Design review of a minibinder against a SAWADEE domain-containing protein

This site asks a binder to cover exposed aromatic and aliphatic side chains while also satisfying the acidic and basic groups scattered between them. The target is a SAWADEE domain-containing protein from Pentapetalae, and the binder is a helical minibinder of 70 residues. Every structure and every effect on binding described here is computed, and none is measured.

Target sequence: MEFEAKSARDGAWYDVATFLSHRSLETGDPEVLVRFSGFGPEEDEWVNVLKNVRQRSLPCESSECAAVLQGDLILCFQEGKEQALYFDARVLDAQRRRHDVRGCRCRFLVRYEHDQSEEIVPLRKICRRPETDYRLQQIHSGSTASMNAQKTGESEAPPAKIA

Starting design: QSDENLSPEELKALISSYMAERYGPELELWKKRAKRREESSESSAYYLFRTFFQLLHRSKGYKEFLKKLQ

A model of the two together, with the target as the first chain:
């Protein structure tokens, strides 16, 4: 399992290369010292393990656009004038479109949690969280619905062998 | 206890136990899917892309990078 951690410097999520130390405080949440991927020890941070460390988000493939629903928490690439980083965002709306040979054409209105700004983004800027994936798996498993009409690449396999 | 000299693998296991308590069955399904993706070169390219922009930000090189795209 790979991890990501939220940096206190900018509120963005960064890949964890390794954990260096753990501390439990009598008051407050436990903390872990994080080495970020691609950075040296000068960038190490103590982070709240319960709030600011999590399983690494998974980039969406074209076949997974149906898995991104209104209200979902996602990790989204925000390109700005001062920085381009991955921040938590909520999906406010999804505009479904037919895919073409190049992939998913859907568009998603998102609100970034750190600055409350809104942006319309394509699927390639979105990474999914475990909560979203598990919930959609349960919904689709119960209905056995097909996703073939909008797919241009690998998708969740049709549940042909679901009991 | 909290002052134990844990190895990186032991720390990873401890952090994973916090995640297992939070997610339960969701985490097991996610681990299976994430493992398959992490073995893919396409997923590796995404994570290298993330690291590149993180490095630009922390080195304060992002604005200079944007100028090169003009």

Each candidate is one mutation of the current lead, which at first is the starting design.

The first candidate is Tyr46→Phe in binder helix 3, where the tyrosine rests against target Pro59. Predicted recognition of the target is about equal to that of the current lead, so Tyr46 stays. The phenylalanine touches target Pro59, Tyr86 and Cys127, which suggests that the ring alone suffices in this setting.

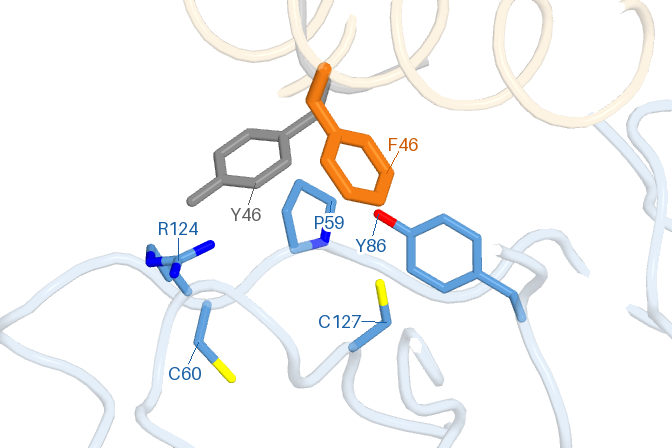
Binder Tyr46→Phe, with the old side chain in gray, the new one in orange, and target residues including Pro59, Tyr86 and Cys127 in blue. Only one of the repeated predictions is pictured each time, with dashes for its possible hydrogen bonds; a bond that most other predictions lack is treated as absent in the text.

Leu66→Ala shortens a helix 4 side chain that only grazes target Lys81. The computed change in binding is negligible, and the mutation is set aside. Alanine makes no lasting contact, while the binder's N-terminus picks up target His22 and Arg23. The leucine probably contributes little.

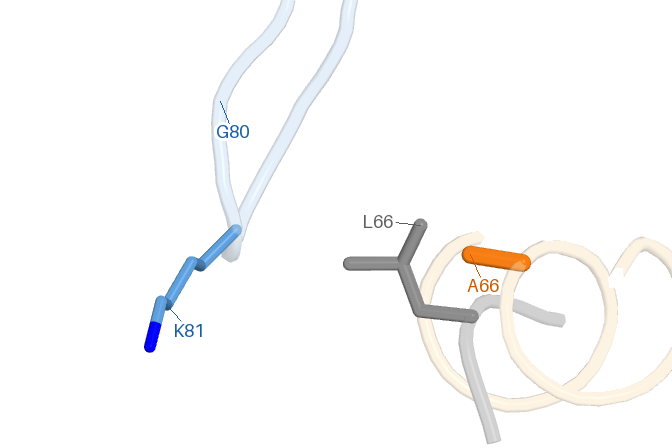
Binder Leu66→Ala beside target Gly80 and Lys81.

Arg58→Lys replaces a helix 3 arginine that hydrogen bonds to target Ser7 and Tyr14, forms salt bridges with Glu43 and Glu45, and lies against Arg9, Tyr14 and Phe39. The mutation is predicted to be neutral for binding, and arginine remains. Lysine loses the hydrogen bonds and the bridge to target Glu45 but keeps Glu43 and both aromatic neighbors, so a long, positive side chain may be enough.

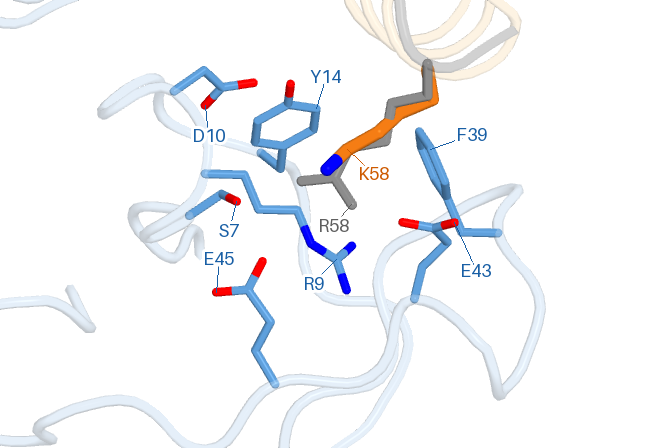
Binder Arg58→Lys among target Ser7, Tyr14, Phe39, Glu43 and Glu45.

Ile15→Leu alters a helix 1 residue seated among target Phe3, Phe19, Val32 and Val49. It weakens predicted binding and is dropped. No reliable bound structure emerges, so its contacts cannot be read. The two side chains are the same size, which suggests that this hydrophobic patch is sensitive to where they branch.

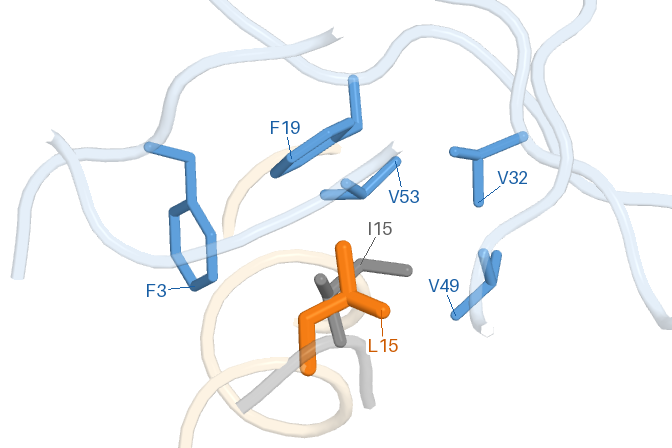
Binder Ile15→Leu with target Phe3, Phe19, Val32 and Val49.

Ser2→Leu sits in the binder's N-terminal loop, where serine brushes target His22, Arg23 and Ser24. It leaves the modelled hold on the target about as it was and is not kept. Leucine finds no stable partner, probably because this end of the chain is loosely anchored.

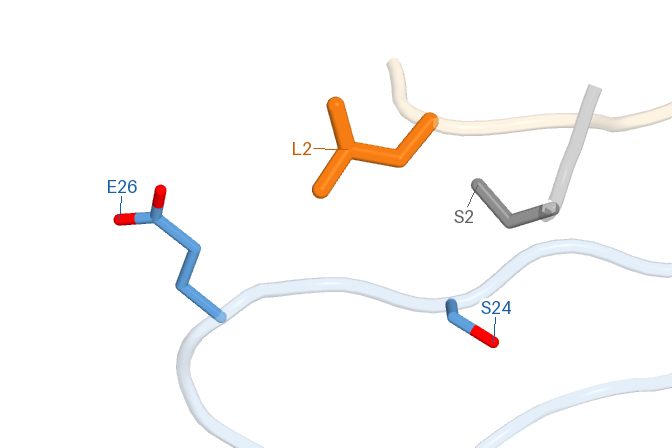
Binder Ser2→Leu near target Ser24 and Glu26, with the old binder overlaid on the new pose.

Phe49→Ile removes a helix 3 ring that leans on target Phe77. The swap is expected to give an about equally good binder, and Phe49 stays. Isoleucine has no persistent contact, while binder Tyr23 gains target Pro130. Either the aromatic pairing is worth little or the gain offsets it.

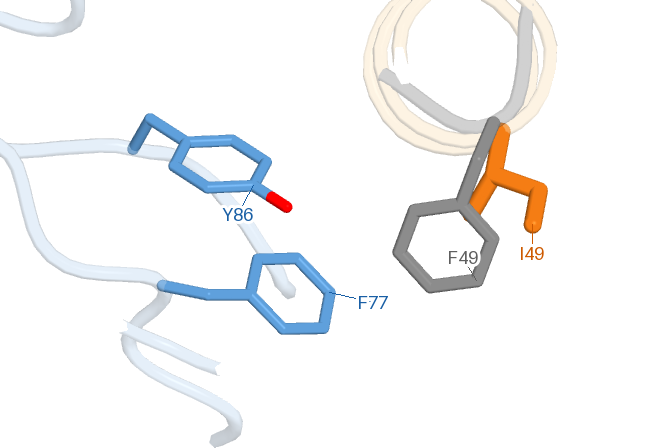
Binder Phe49→Ile next to target Phe77 and Tyr86.

Gln54→Asn takes one methylene from a helix 3 residue that hydrogen bonds to the backbone of target Trp13 and touches Tyr14 and Phe39. Predicted recognition of the target is greatly improved, and this candidate becomes the current lead. Asparagine keeps both aromatic neighbors, though this model lacks the hydrogen bond, and binder His57 gains packing against target Asp10. A shorter amide may let the helix seat more comfortably, but the contacts do not explain so large a gain.

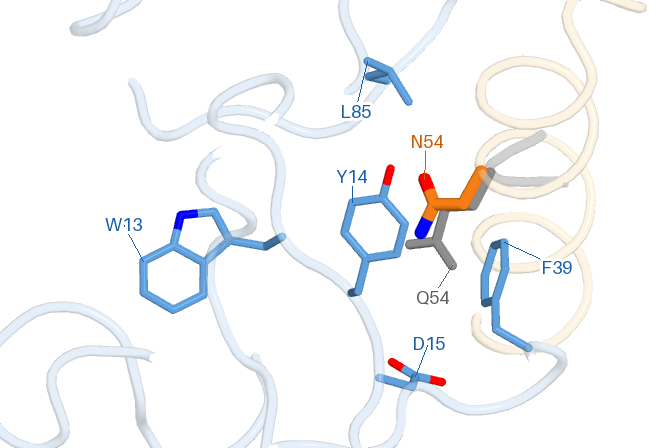
Binder Gln54→Asn with target Trp13, Tyr14 and Phe39.

Ser16→Asn enlarges a helix 1 residue at the edge of target Phe3. The calculation shows essentially no change in binding, and serine is retained. Asparagine only skims target Met1 and Phe3, as befits a peripheral position. Elsewhere, binder Ser43 gains a contact while Met19 and Glu38 give some up.

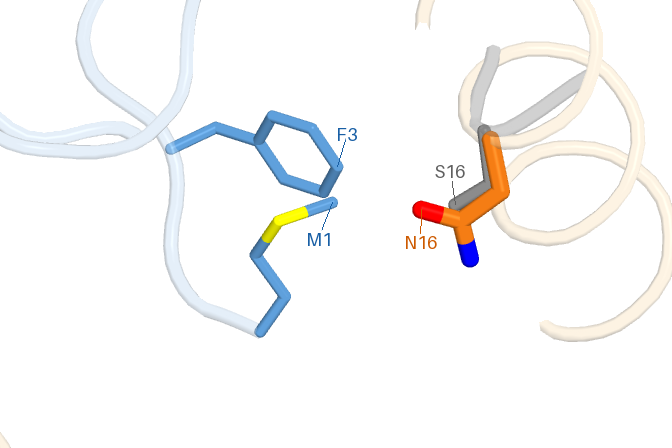
Binder Ser16→Asn near target Met1 and Phe3.

Ile15→Val trims the isoleucine that now contacts target Phe3, Phe19 and Val32. The mutation is predicted to benefit binding and joins Asn54 in the current lead. Valine meets target Phe3, Phe19 and Val49. Binder Arg22 gains a hydrogen bond to the backbone of target Val53, and binder Tyr23 and Tyr47 add packing, although binder Arg33 loses a bond to target Gln137. Given the leucine result, the patch seems to prefer a β-branched side chain, with the smaller one fitting better.

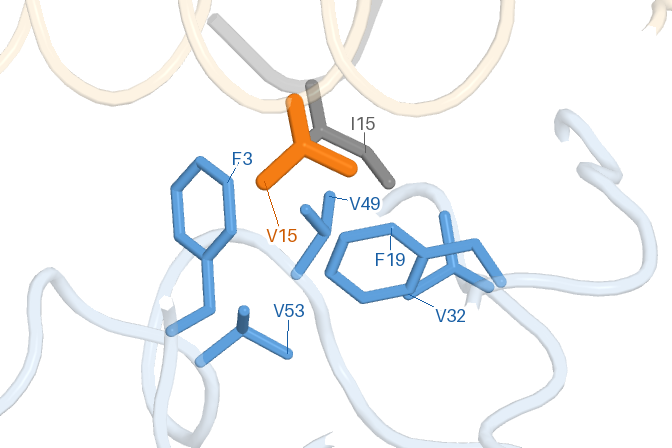
Binder Ile15→Val among target Phe3, Phe19, Val32, Val49 and Val53.

Tyr46→Phe is now applied to this lead, in which the tyrosine touches target Pro59, Tyr86 and Cys127. It weakens modelled binding, and tyrosine stays. Phenylalanine keeps the same neighbors, while the distant bond from binder Arg22 to target Val53 disappears. The local contacts do not explain the loss, but a mutation that is neutral in one design evidently need not be neutral in another.

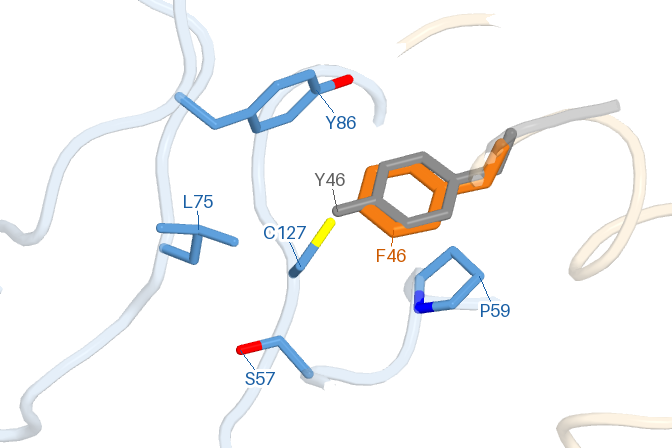
Binder Tyr46→Phe with target Ser57, Pro59, Tyr86 and Cys127.

Arg33→Glu reverses a charge in helix 2, where arginine forms a salt bridge with target Asp133 but sits near the positive Arg128. It leaves the predicted hold on the target tighter and is carried forward. Glutamate lies against target Leu58, with a like-charged neighbor of its own in Glu64. Binder Tyr46 gains a hydrogen bond to target Ser57, and helix 2 loses contacts with target Met1 and Glu2. Since one repulsion replaces another, the benefit may owe as much to a shift in seating as to charge.

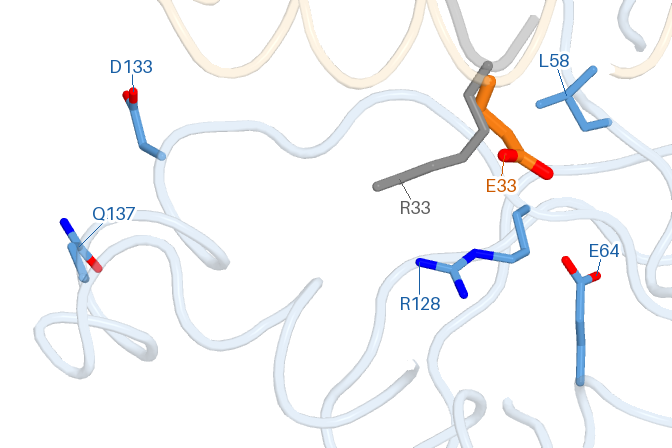
Binder Arg33→Glu among target Leu58, Glu64, Arg128 and Asp133.

Thr51→Tyr puts a large ring in helix 3 where threonine lightly touches target Asp15, Ser37 and Gly38. The swap is expected to give a weaker binder and is rejected. Tyrosine presses on target Ser37 and Gly38, and new contacts form around target Glu61, but binder Tyr46 loses target Ser57, Tyr86 and Cys127. The added bulk probably displaces the helix.

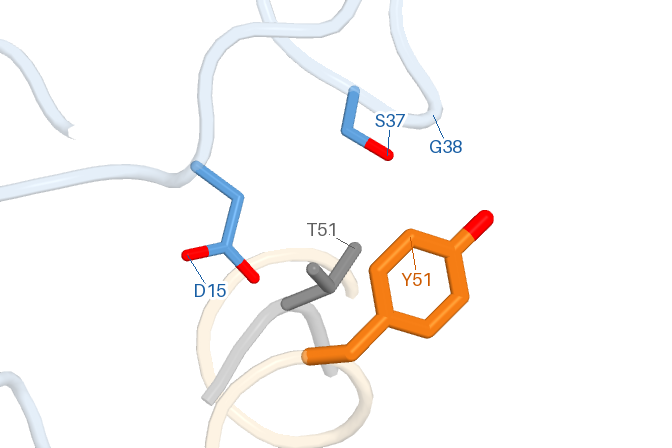
Binder Thr51→Tyr beside target Asp15, Ser37 and Gly38.

Tyr23→Phe removes the hydroxyl from a helix 1 ring lying against target Arg54, Pro130, Glu131 and Thr132. Computed recognition roughly matches that of the current lead, which is unchanged. Phenylalanine keeps all of these except Thr132, suggesting that the ring does most of the work.

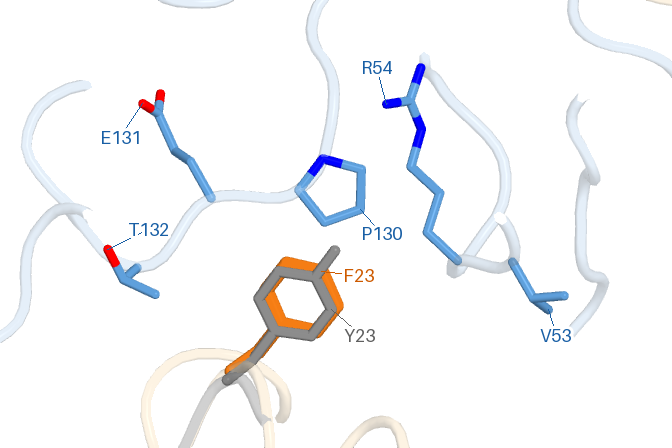
Binder Tyr23→Phe with target Arg54, Pro130, Glu131 and Thr132.

Asn54→Gln restores the longer amide. In the current lead, the asparagine hydrogen bonds to the backbone of target Trp13 and touches Tyr14 and Phe39. The predicted change is a decrease in binding, so asparagine stays. Glutamine keeps the backbone bond but loses target Phe39, and binder Tyr46 parts from target Ser57 and Tyr86. Both directions of this exchange favor asparagine, which points to side-chain length as the deciding feature.

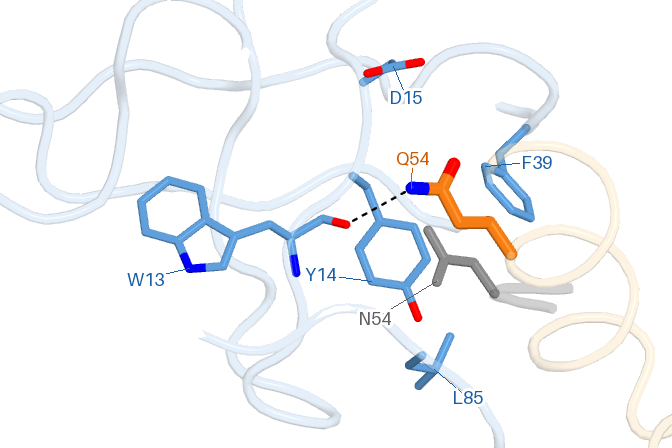
Binder Asn54→Gln with target Trp13, Tyr14 and Phe39.

Tyr47→Glu replaces a helix 3 ring that rests on target Asp15 and Arg56 and hydrogen bonds to the backbone of Ser57. It is predicted to be severely detrimental to binding and is discarded. Glutamate forms a salt bridge with target Arg56 and touches Pro59, but the backbone bond is gone and binder Tyr46 loses target Ser57, Tyr86 and Cys127. New salt bridges, here and in helix 2, apparently cannot replace the fit of the paired tyrosines.

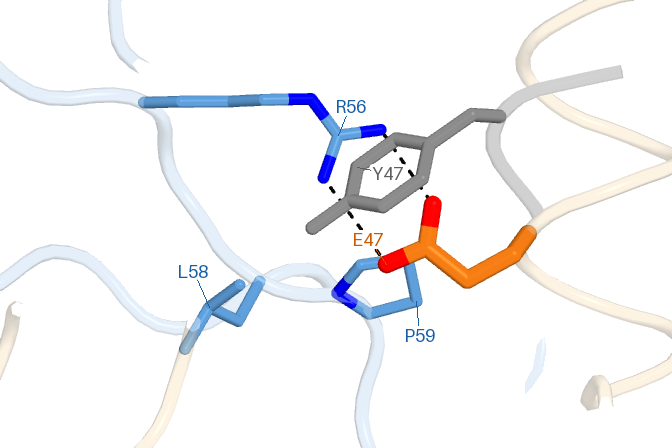
Binder Tyr47→Glu near target Arg56, Leu58 and Pro59, with the old binder overlaid on the new pose.

Lys12→His changes a helix 1 residue that hydrogen bonds to the backbone of target Met1 and touches Phe3. It leaves predicted binding essentially unchanged, and lysine stays. Histidine keeps target Phe3 and bonds to Glu2 instead, plausibly an even trade.

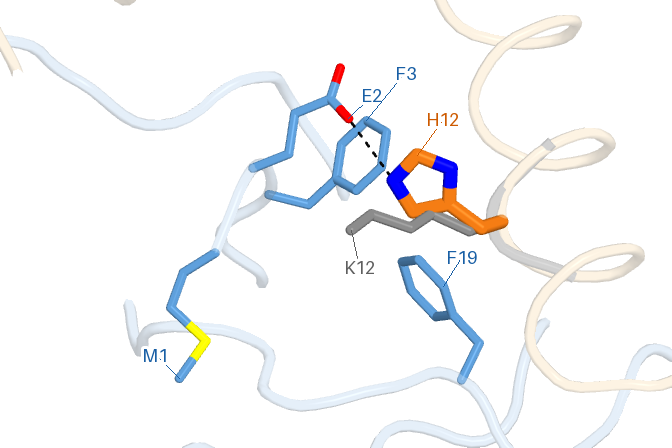
Binder Lys12→His beside target Met1, Glu2 and Phe3.

The best design overall carries Ile15→Val, Arg33→Glu and Gln54→Asn. It is predicted to bind far better than the starting design, and its interface is modelled with confidence.

Final design: QSDENLSPEELKALVSSYMAERYGPELELWKKEAKRREESSESSAYYLFRTFFNLLHRSKGYKEFLKKLQ

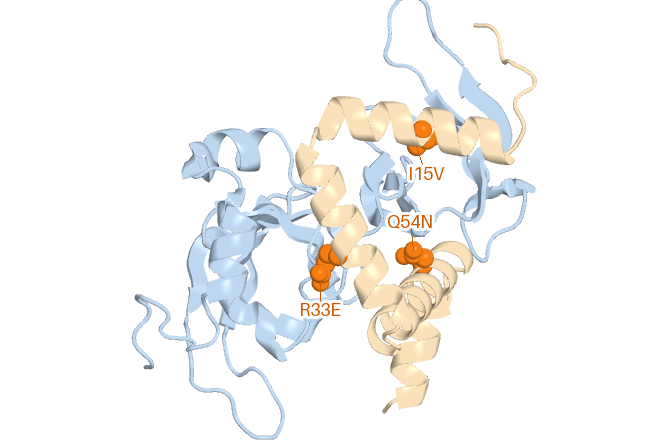
The whole final complex, with the target in pale blue, the binder in pale orange and the side chains that differ from the start as orange spheres.

The predictions favor a small β-branched residue at binder position 15, facing target Phe3, Phe19 and Val49, and a short amide at 54, against target Trp13, Tyr14 and Phe39. They favor tyrosines at both 46 and 47, gripping the target from Arg56 to Pro59, and glutamate over arginine at 33. Position 58 accepts arginine or lysine, and 23 accepts tyrosine or phenylalanine. Binder Leu11, Tyr18, Met19, Trp30, Arg37, Arg50 and Tyr62 also carry much of the modelled interface, though no candidate tests them.

The mutations tried at binder positions 2, 12, 16, 49 and 66 make little predicted difference. The predictions argue against leucine at 15, glutamine at 54, a bulky ring at 51, loss of the hydroxyl at 46 once Val15 and Asn54 are in place, and above all an acid in place of Tyr47.